Side-chain swaps in a nanobody modelled against a MarR-type protein

The target, an HTH marR-type domain-containing protein or possibly one domain of it, has this sequence: MTRSTLEAAVAANHELFMQTGDRIEAVLTEHGLTPATAQALWAIDPDQAPPSMKTLAGRLYCNAPNLSFVMNQLTDRGLVERSADPADRRSRVVALTDDGRRVRAAVIEATLALTPFARLGDEELRQLVDLLGKALEPAAEGA

The starting binder is a 113-residue nanobody (VHH): DVQLQASGGGSVQAGGSLRLSCVASQNNVNFLLTGWYRQVPGSQRERVALIIGDEIKYAGSVEGRFTISRDNAKNSIYLQMNNLKPEDSAVYYCRALQGKDYWGQGTQVTVSS

This is the structural model for those sequences.
Amino acid sequence: MTRSTLEAAVAANHELFMQTGDRIEAVLTEHGLTPATAQALWAIDPDQAPPSMKTLAGRLYCNAPNLSFVMNQLTDRGLVERSADPADRRSRVVALTDDGRRVRAAVIEATLALTPFARLGDEELRQLVDLLGKALEPAAEGA
Amino acid sequence: DVQLQASGGGSVQAGGSLRLSCVASQNNVNFLLTGWYRQVPGSQRERVALIIGDEIKYAGSVEGRFTISRDNAKNSIYLQMNNLKPEDSAVYYCRALQGKDYWGQGTQVTVSS
Repeated sequence: MTRSTLEAAVAANHELFMQTGDRIEAVLTEHGLTPATAQALWAIDPDQAPPSMKTLAGRLYCNAPNLSFVMNQLTDRGLVERSADPADRRSRVVALTDDGRRVRAAVIEATLALTPFARLGDEELRQLVDLLGKALEPAAEGA
Repeated sequence: DVQLQASGGGSVQAGGSLRLSCVASQNNVNFLLTGWYRQVPGSQRERVALIIGDEIKYAGSVEGRFTISRDNAKNSIYLQMNNLKPEDSAVYYCRALQGKDYWGQGTQVTVSS
């Protein structure tokens, strides 16, 4: 029985994700992070205004209780601060602390250095990004 | 939640220019993918221009004539459309993807010969 090319792409994508996690584990442990808290830290862009908790939940594919748990862990480590949204006092926004910015940068640097994607040259990475962009096209209406 | 507001459409003659704008309702929307799509009634929506990460891609039919850009400080993406042709007439939709897929309401572009 011949394995389909689609099945191969799904399996390879999963393997790349798992290998990246494995390879950065030492850096995450050094900073007291889990994969979940590292992903949340990465999702907060220090060069933009702080995102709302609702925006982060959507970005992370995360329900509100799980996001609160992750944010509590980051807060307890002094990496983020939560405050009231100036534009909507009923919502909270999340900002990186100075330590949060530094740790986020270290995680990103480690990930880019250790990811299996780093074996690819610039042209191959551009082709990969093009193919992934095609895969992320919206589904046809009524499909 | 995030909402996208598209504007800048209108009617122009062939050879003319338009600039479309799409503003996100919330700050710090670090989208993996942003772009512009267009649709003519009875046809599938087609990609016009895309930003994914730092890479920009264009449909072949618009390359050299259209320029997509993003201004994160203004939570906006733009499409500068030059040398417009009648076949560019369509409803143009902006899109942003990160965790959830967000779409603008559309803005009509009509190019007359």

Numbering runs sequentially along each chain and follows no antibody scheme. All structures, and all verdicts on whether a swap helps, hurts or leaves binding unchanged, come from computation rather than measurement.

The site has two main parts. One runs from target Trp42 to Tyr61, including a loop around Gln48 and a helix carrying Arg59, and faces the binder's CDR1 and CDR3. The other runs from the helix bearing target Arg126, Val129, Asp130 and Leu136 into a loop with Glu137 and Pro138, and meets CDR2, framework residues and parts of the other CDRs. Each round modifies the working design, the best-ranked so far, and is compared with it.

Round 1 pairs p.Asn28Arg in CDR1 with p.Ile52Tyr in CDR2. Binder Asn28 makes a backbone hydrogen bond with target Gln48, and Ile52 rests against target Val129. The variant ranks far worse and is dropped. It has no reliable pose, so new contacts cannot be assigned. Both replacements are larger and may crowd the interface, but their effects cannot be separated.

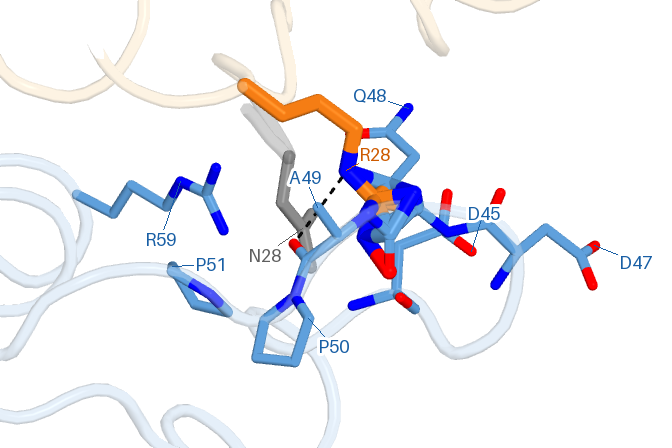
The p.Asn28Arg swap near target Gln48, Ala49 and Arg59, with the old side chain in gray, the new one in orange and target residues in blue. The close-ups each come from a single predicted structure, whose polar contacts are dashed; the description keeps to bonds found in a majority of the models.

Round 2 combines p.Glu55Ile in CDR2 and p.Leu97Ile in CDR3. Glu55 lies against target Arg126 and Val129, forming a salt bridge with the arginine, while Leu97 contacts target Leu136. This pair ranks far worse, and its placement is uncertain. Isoleucine cannot form the salt bridge, a plausible cost, although the altered branching at position 97 could also matter.

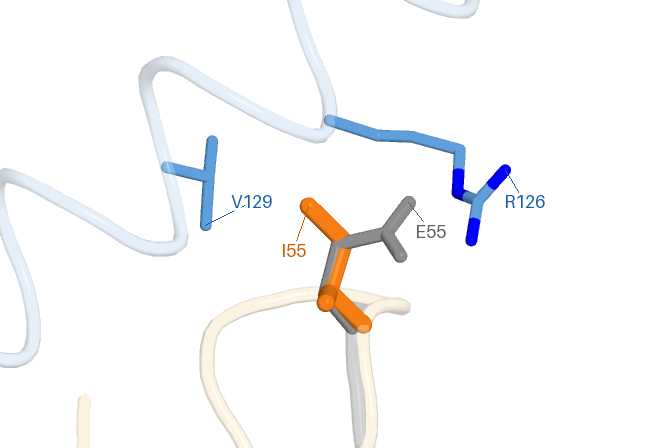
The p.Glu55Ile swap, overlaid on the earlier pose, with target Arg126 and Val129.

Round 3 makes one CDR3 swap, p.Asp101Leu, at a residue that only grazes target Pro138. The ranking is far worse, with no dependable model of the complex. So marginal a contact does not explain the loss. The aspartate may instead help hold the binder's own loop in shape.

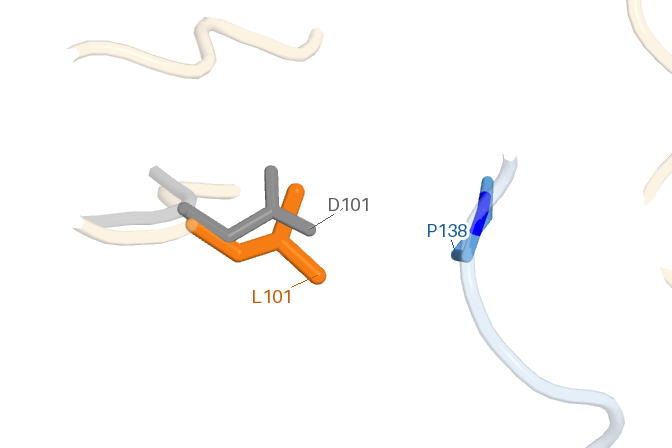
The p.Asp101Leu swap, overlaid on the earlier pose, with target Pro138.

In round 4, p.Asn28Phe accompanies p.Gly99Ser in CDR3. The original residues make backbone hydrogen bonds, Asn28 with target Gln48 and Gly99 with target Tyr61. The result ranks far worse and settles into no clear pose, leaving the starting design in place. Backbone bonds can depend on side-chain size, and glycine adopts conformations that other residues resist, so either swap could distort its loop.

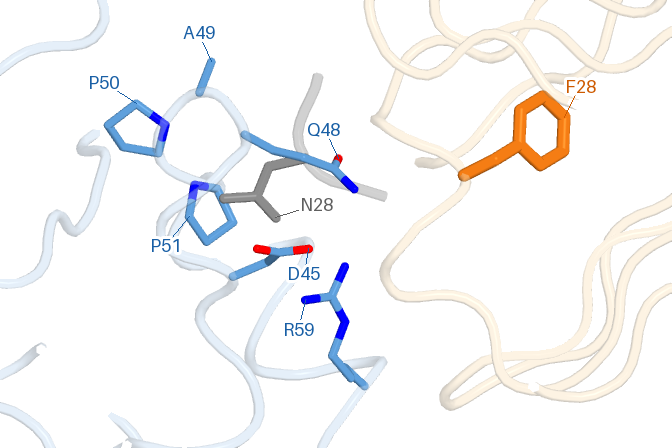
The p.Asn28Phe swap, overlaid on the earlier pose, with target Gln48, Ala49 and Arg59.

Round 5 introduces p.Gln98Tyr in CDR3, where the glutamine leans on target Arg59. It ranks better and becomes the working design. Tyr98 keeps the same partner. An aromatic ring offers a broad face to arginine's long chain and flat, positively charged tip, which probably makes this contact more favorable.

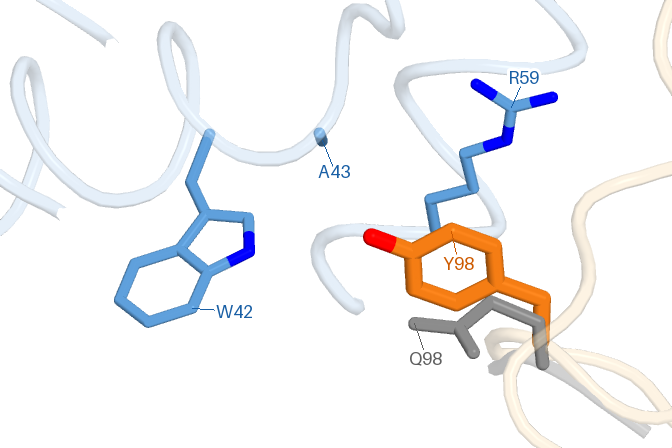
The p.Gln98Tyr swap with target Trp42, Ala43 and Arg59.

Round 6 alters CDR1 with p.Asn30Ile and p.Leu33Ala. Asn30 hydrogen-bonds to target Asp45 and sits against it and Gln48, while Leu33 meets target Leu136. Together the swaps rank far worse and are discarded. No trustworthy pose emerges. Isoleucine lacks the hydrogen-bonding amide and alanine gives up most of leucine's hydrophobic surface, so either loss could be responsible.

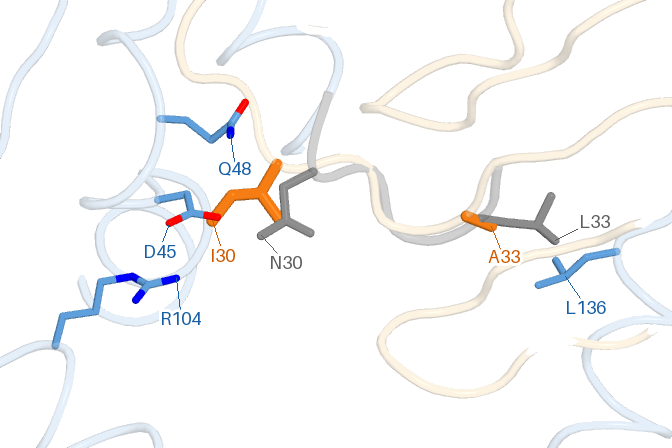
The p.Asn30Ile and p.Leu33Ala swaps, overlaid on the earlier pose, with target Asp45, Gln48 and Leu136.

Round 7 tests p.Asn28Trp. In the working design, Asn28 hydrogen-bonds to target Arg59. The swap ranks worse and is not kept. Trp28 merely brushes target Gln48. Binder Asn27 gains contact with Gln48 and Tyr98 with target Ala43, but binder Val29 loses its backbone hydrogen bond with Gln48 and Lys57 its salt bridge to target Asp130. Considered with the arginine and phenylalanine variants, this suggests that position 28 accommodates bulk poorly.

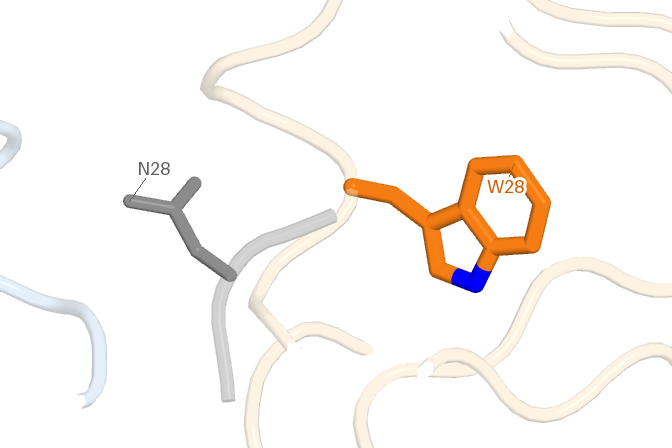
The p.Asn28Trp swap, with the old binder overlaid on the new pose and no target residue near enough to draw.

Round 8 applies p.Leu32Phe and p.Leu33Pro in CDR1. Leu32 has no consistent target partner, whereas Leu33 contacts target Leu136. A far worse ranking follows, and the binder cannot be placed with confidence. Proline removes the leucine side chain and constrains the backbone, which may reshape the loop, though the phenylalanine could contribute.

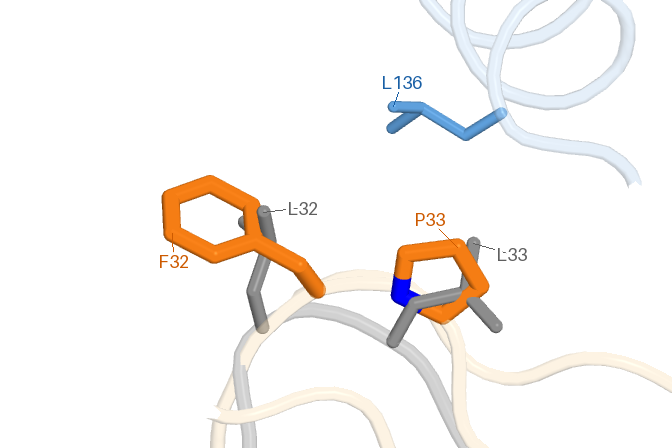
The p.Leu32Phe and p.Leu33Pro swaps, overlaid on the earlier pose, with target Leu136.

Round 9 makes p.Lys100Val in CDR3, where the lysine lightly touches target Gly58. The ranking is essentially unchanged, and the working design retains lysine. Val100 sits more fully against Gly58. A compact hydrophobic group can approach the backbone that a glycine leaves exposed, but here that appears to add little.

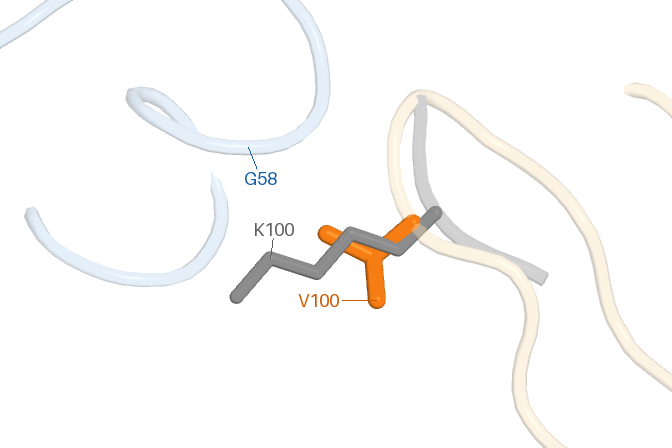
The p.Lys100Val swap with target Gly58.

Round 10 joins p.Leu33Met to p.Gly99Glu, replacing the leucine beside target Leu136 and the glycine whose backbone bonds with target Tyr61. The combination ranks far worse and yields no credible pose. Methionine is a fairly conservative substitute, so suspicion falls more on the long, charged glutamate, but neither swap is tested alone.

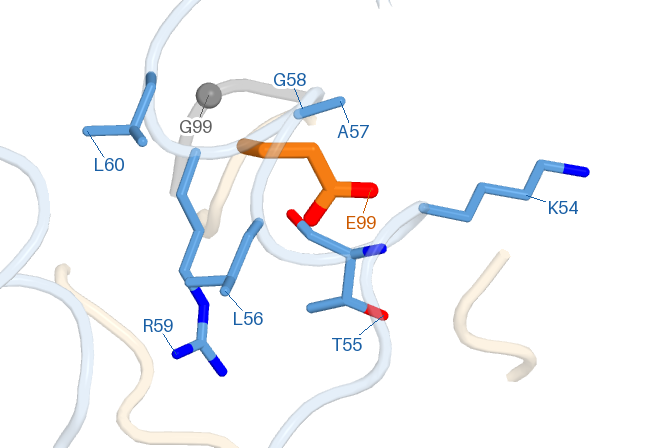
The p.Gly99Glu swap, overlaid on the earlier pose, with target Thr55, Gly58 and Arg59.

Round 11 changes CDR2 through p.Asp54Glu and p.Lys57Phe. Asp54 makes no regular target contact, and Lys57 lies against target Asp130 in a salt bridge. This variant ranks far better, and both swaps enter the working design. Glu54 stays clear of the target, while Phe57 spreads across target Arg126, Val129 and Asp130. Binder Arg47 now forms a salt bridge with Asp130, and Ile56 gains a backbone hydrogen bond with Arg126. Binder Tyr37 loses its hydrogen bond to target Glu137, and Glu55 its contact with Val129. The ring plausibly covers the helix better while Arg47 takes over the charge pairing, although a contribution from Glu54 is not excluded.

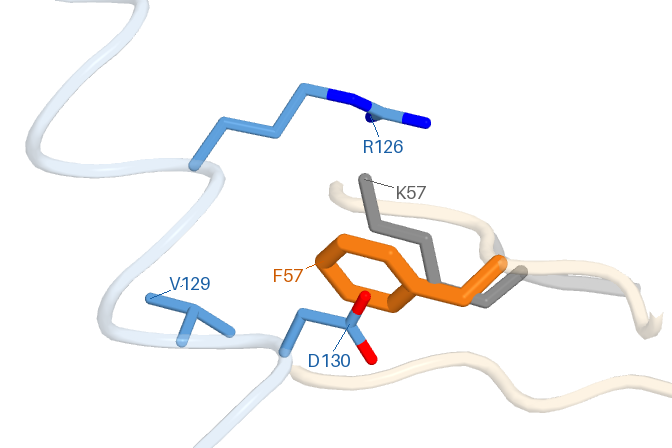
The p.Lys57Phe swap with target Arg126, Val129 and Asp130.

Round 12 combines p.Asn27Trp in CDR1 with p.Arg95Leu, p.Tyr98Phe and p.Gly99Asn in CDR3. Asn27 skims target Ser52 and Thr55, Arg95 hydrogen-bonds to the backbone of target Leu136, Tyr98 contacts target Arg59, and Gly99 bonds with target Tyr61. The set ranks far worse and is rejected. Trp27 grazes target Gln48, Leu95 meets Pro138, Asn99 meets Gly58, and Phe98 only brushes Thr55, Arg59 and Tyr61. Binder Tyr37 regains its bond to target Glu137, and binder Leu50 and Asp101 add contacts. These gains apparently fail to offset the lost CDR3 hydrogen bonds and looser Arg59 contact, though no single swap can be blamed.

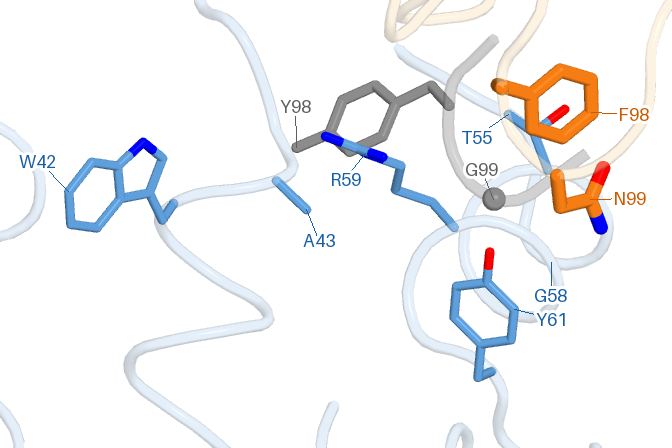
The p.Gly99Asn and p.Tyr98Phe swaps with target Gly58, Arg59 and Tyr61.

Round 13 makes p.Phe57Leu, replacing the ring that spans target Arg126, Val129 and Asp130. Leucine ranks worse, so phenylalanine stays. Leu57 reaches Val129 and Asp130 but not Arg126, and new contacts from binder Asn28 to target Pro50 and Tyr98 to target Ala43 do not compensate. This isolated swap suggests that the ring's breadth matters beyond simple hydrophobicity.

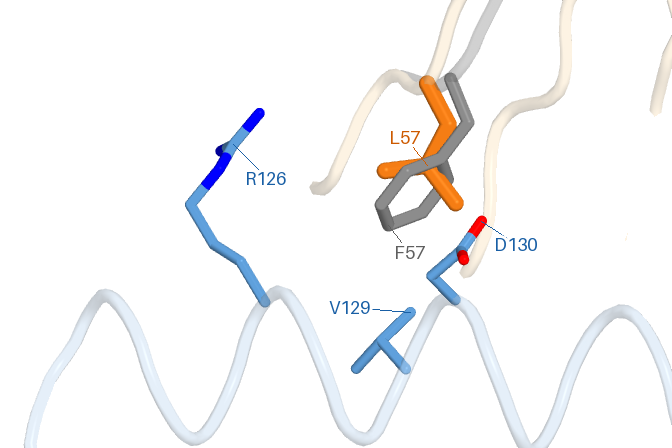
The p.Phe57Leu swap with target Arg126, Val129 and Asp130.

Round 14 comprises p.Asn27Ser, p.Val29Leu, p.Phe57Arg and p.Gly99Val. In CDR1, Asn27 lightly contacts target Ser52 and Thr55, and Val29 target Gln48. Phe57 covers the Arg126 helix, and Gly99 bonds with target Tyr61. The variant ranks far worse. Its pose shifts, with Ser27 and Leu29 engaging target Gln48, Arg57 forming a salt bridge to Asp130, and Val99 meeting Ala43 and Arg59. Binder Asp1 and Leu33 gain contacts, but the hydrogen bonds from binder Asn30, Ile56 and Arg95 disappear. The new interactions seem a poor exchange for the earlier arrangement, whichever swaps drive the movement.

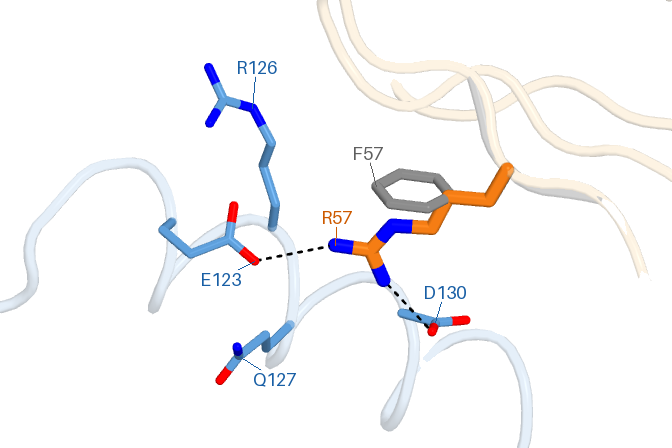
The p.Phe57Arg swap, with the old binder overlaid on the new pose, beside target Arg126 and Asp130.

Round 15 brings together p.Glu55Asp, p.Phe57Ile, p.Leu97Met and p.Gly99Met. Glu55 pairs with target Arg126, Phe57 covers the same helix, Leu97 contacts target Leu136, and Gly99 bonds with target Tyr61. The outcome is a far worse rank, and the working design stands. In a displaced pose, Asp55 preserves the salt bridge, Ile57 has no stable partner, Met97 just reaches Leu136, and Met99 lies against target Trp42 and Ala43. Binder Asp1 and Asn30 find new partners, while Ile56 and Arg95 lose their hydrogen bonds and Tyr98 leaves target Arg59. As in round 14, replacing both Phe57 and Gly99 may loosen both parts of the interface.

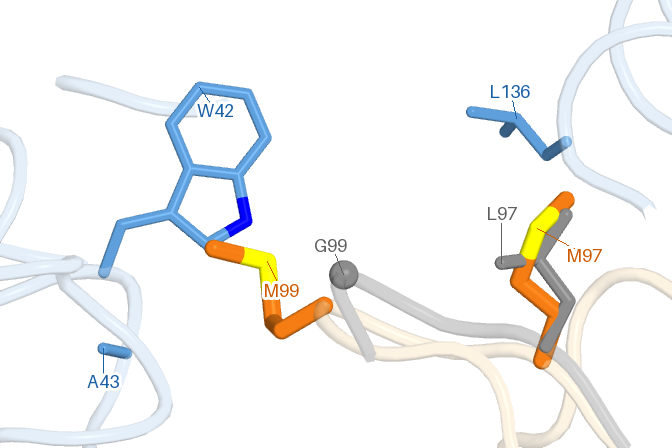
The p.Gly99Met and p.Leu97Met swaps, with the old binder overlaid on the new pose, beside target Trp42, Ala43 and Leu136.

Round 16 introduces p.Thr34Val in CDR1, p.Gly53Gln in CDR2, and p.Leu97Lys and p.Lys100Val in CDR3. Thr34 and Gly53 have no persistent target contacts, Leu97 rests on target Leu136, and Lys100 skims target Lys54 and Gly58. The variant ranks better, and all four swaps are carried forward. Val34 and Gln53 remain off the interface, Lys97 gives up Leu136 and lightly touches target Tyr61, and Val100 settles against Gly58. The contacts do not clearly explain the gain, since Val100 alone made little difference in an earlier background. Effects on the binder's own shape are possible.

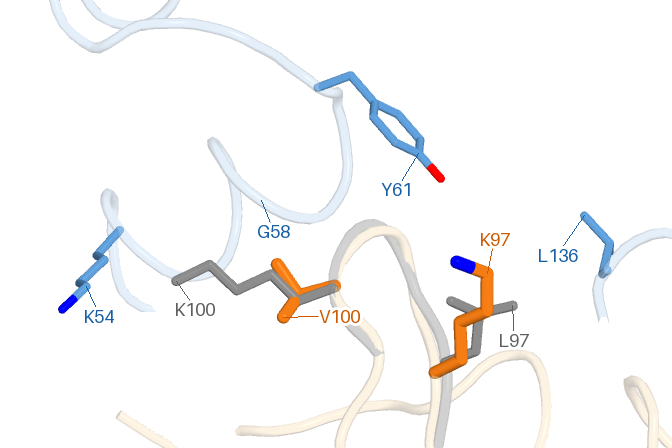
The p.Lys100Val and p.Leu97Lys swaps with target Lys54, Gly58, Tyr61 and Leu136.

Round 17 tests p.Tyr98Val, at the ring lying against target Arg59. Valine ranks far worse and is not adopted. It still contacts Arg59, but framework Asn72 loses touch with target Gln48. Glutamine, tyrosine and valine all reach this arginine, so tyrosine's advantage probably lies in the extent and chemistry of its contact.

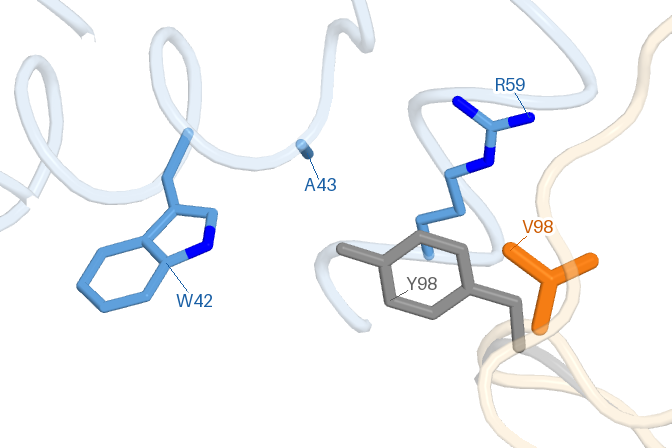
The p.Tyr98Val swap with target Trp42, Ala43 and Arg59.

The best design overall comes from round 16. It ranks far better than the start, has a confidently predicted interface, and carries p.Thr34Val, p.Gly53Gln, p.Asp54Glu, p.Lys57Phe, p.Leu97Lys, p.Gln98Tyr and p.Lys100Val.

Its sequence is: DVQLQASGGGSVQAGGSLRLSCVASQNNVNFLLVGWYRQVPGSQRERVALIIQEEIFYAGSVEGRFTISRDNAKNSIYLQMNNLKPEDSAVYYCRAKYGVDYWGQGTQVTVSS

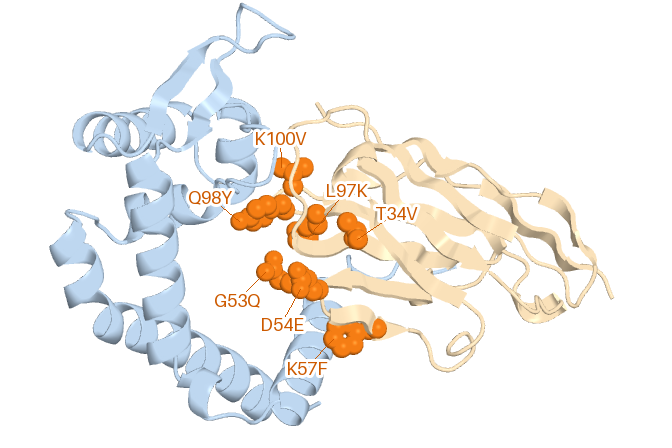
The whole final complex, with the target in pale blue, the binder in pale orange and side chains that differ from the start as orange spheres.

Against this target, the predictions favor an aromatic binder residue beside an arginine in each part of the site: Tyr98 against target Arg59, and Phe57 across target Arg126, Val129 and Asp130. Single swaps support both choices, and smaller aliphatic replacements rank worse. The preferred model also keeps an acid at binder position 55 for target Arg126, binder Arg47 for target Asp130 and Glu137, and hydrogen bonds from binder Asn30 to target Asp45 and from Arg95 to the Leu136 backbone. Hydrophobic binder residues Leu33, Ile52 and Trp103 meet target Leu136, Val129 and Pro138, respectively. These supporting roles are inferred from contacts or combined swaps.

The predictions also favor keeping Gly99 for its backbone bond with target Tyr61, since every variant replacing it ranks far worse, although always alongside other swaps. Positions 97 and 100 appear more tolerant. The changes to avoid are bulk at binder position 28, leucine in place of Asp101, and new contacts gained at the expense of the aromatic packing and hydrogen bonds that hold the modelled pose.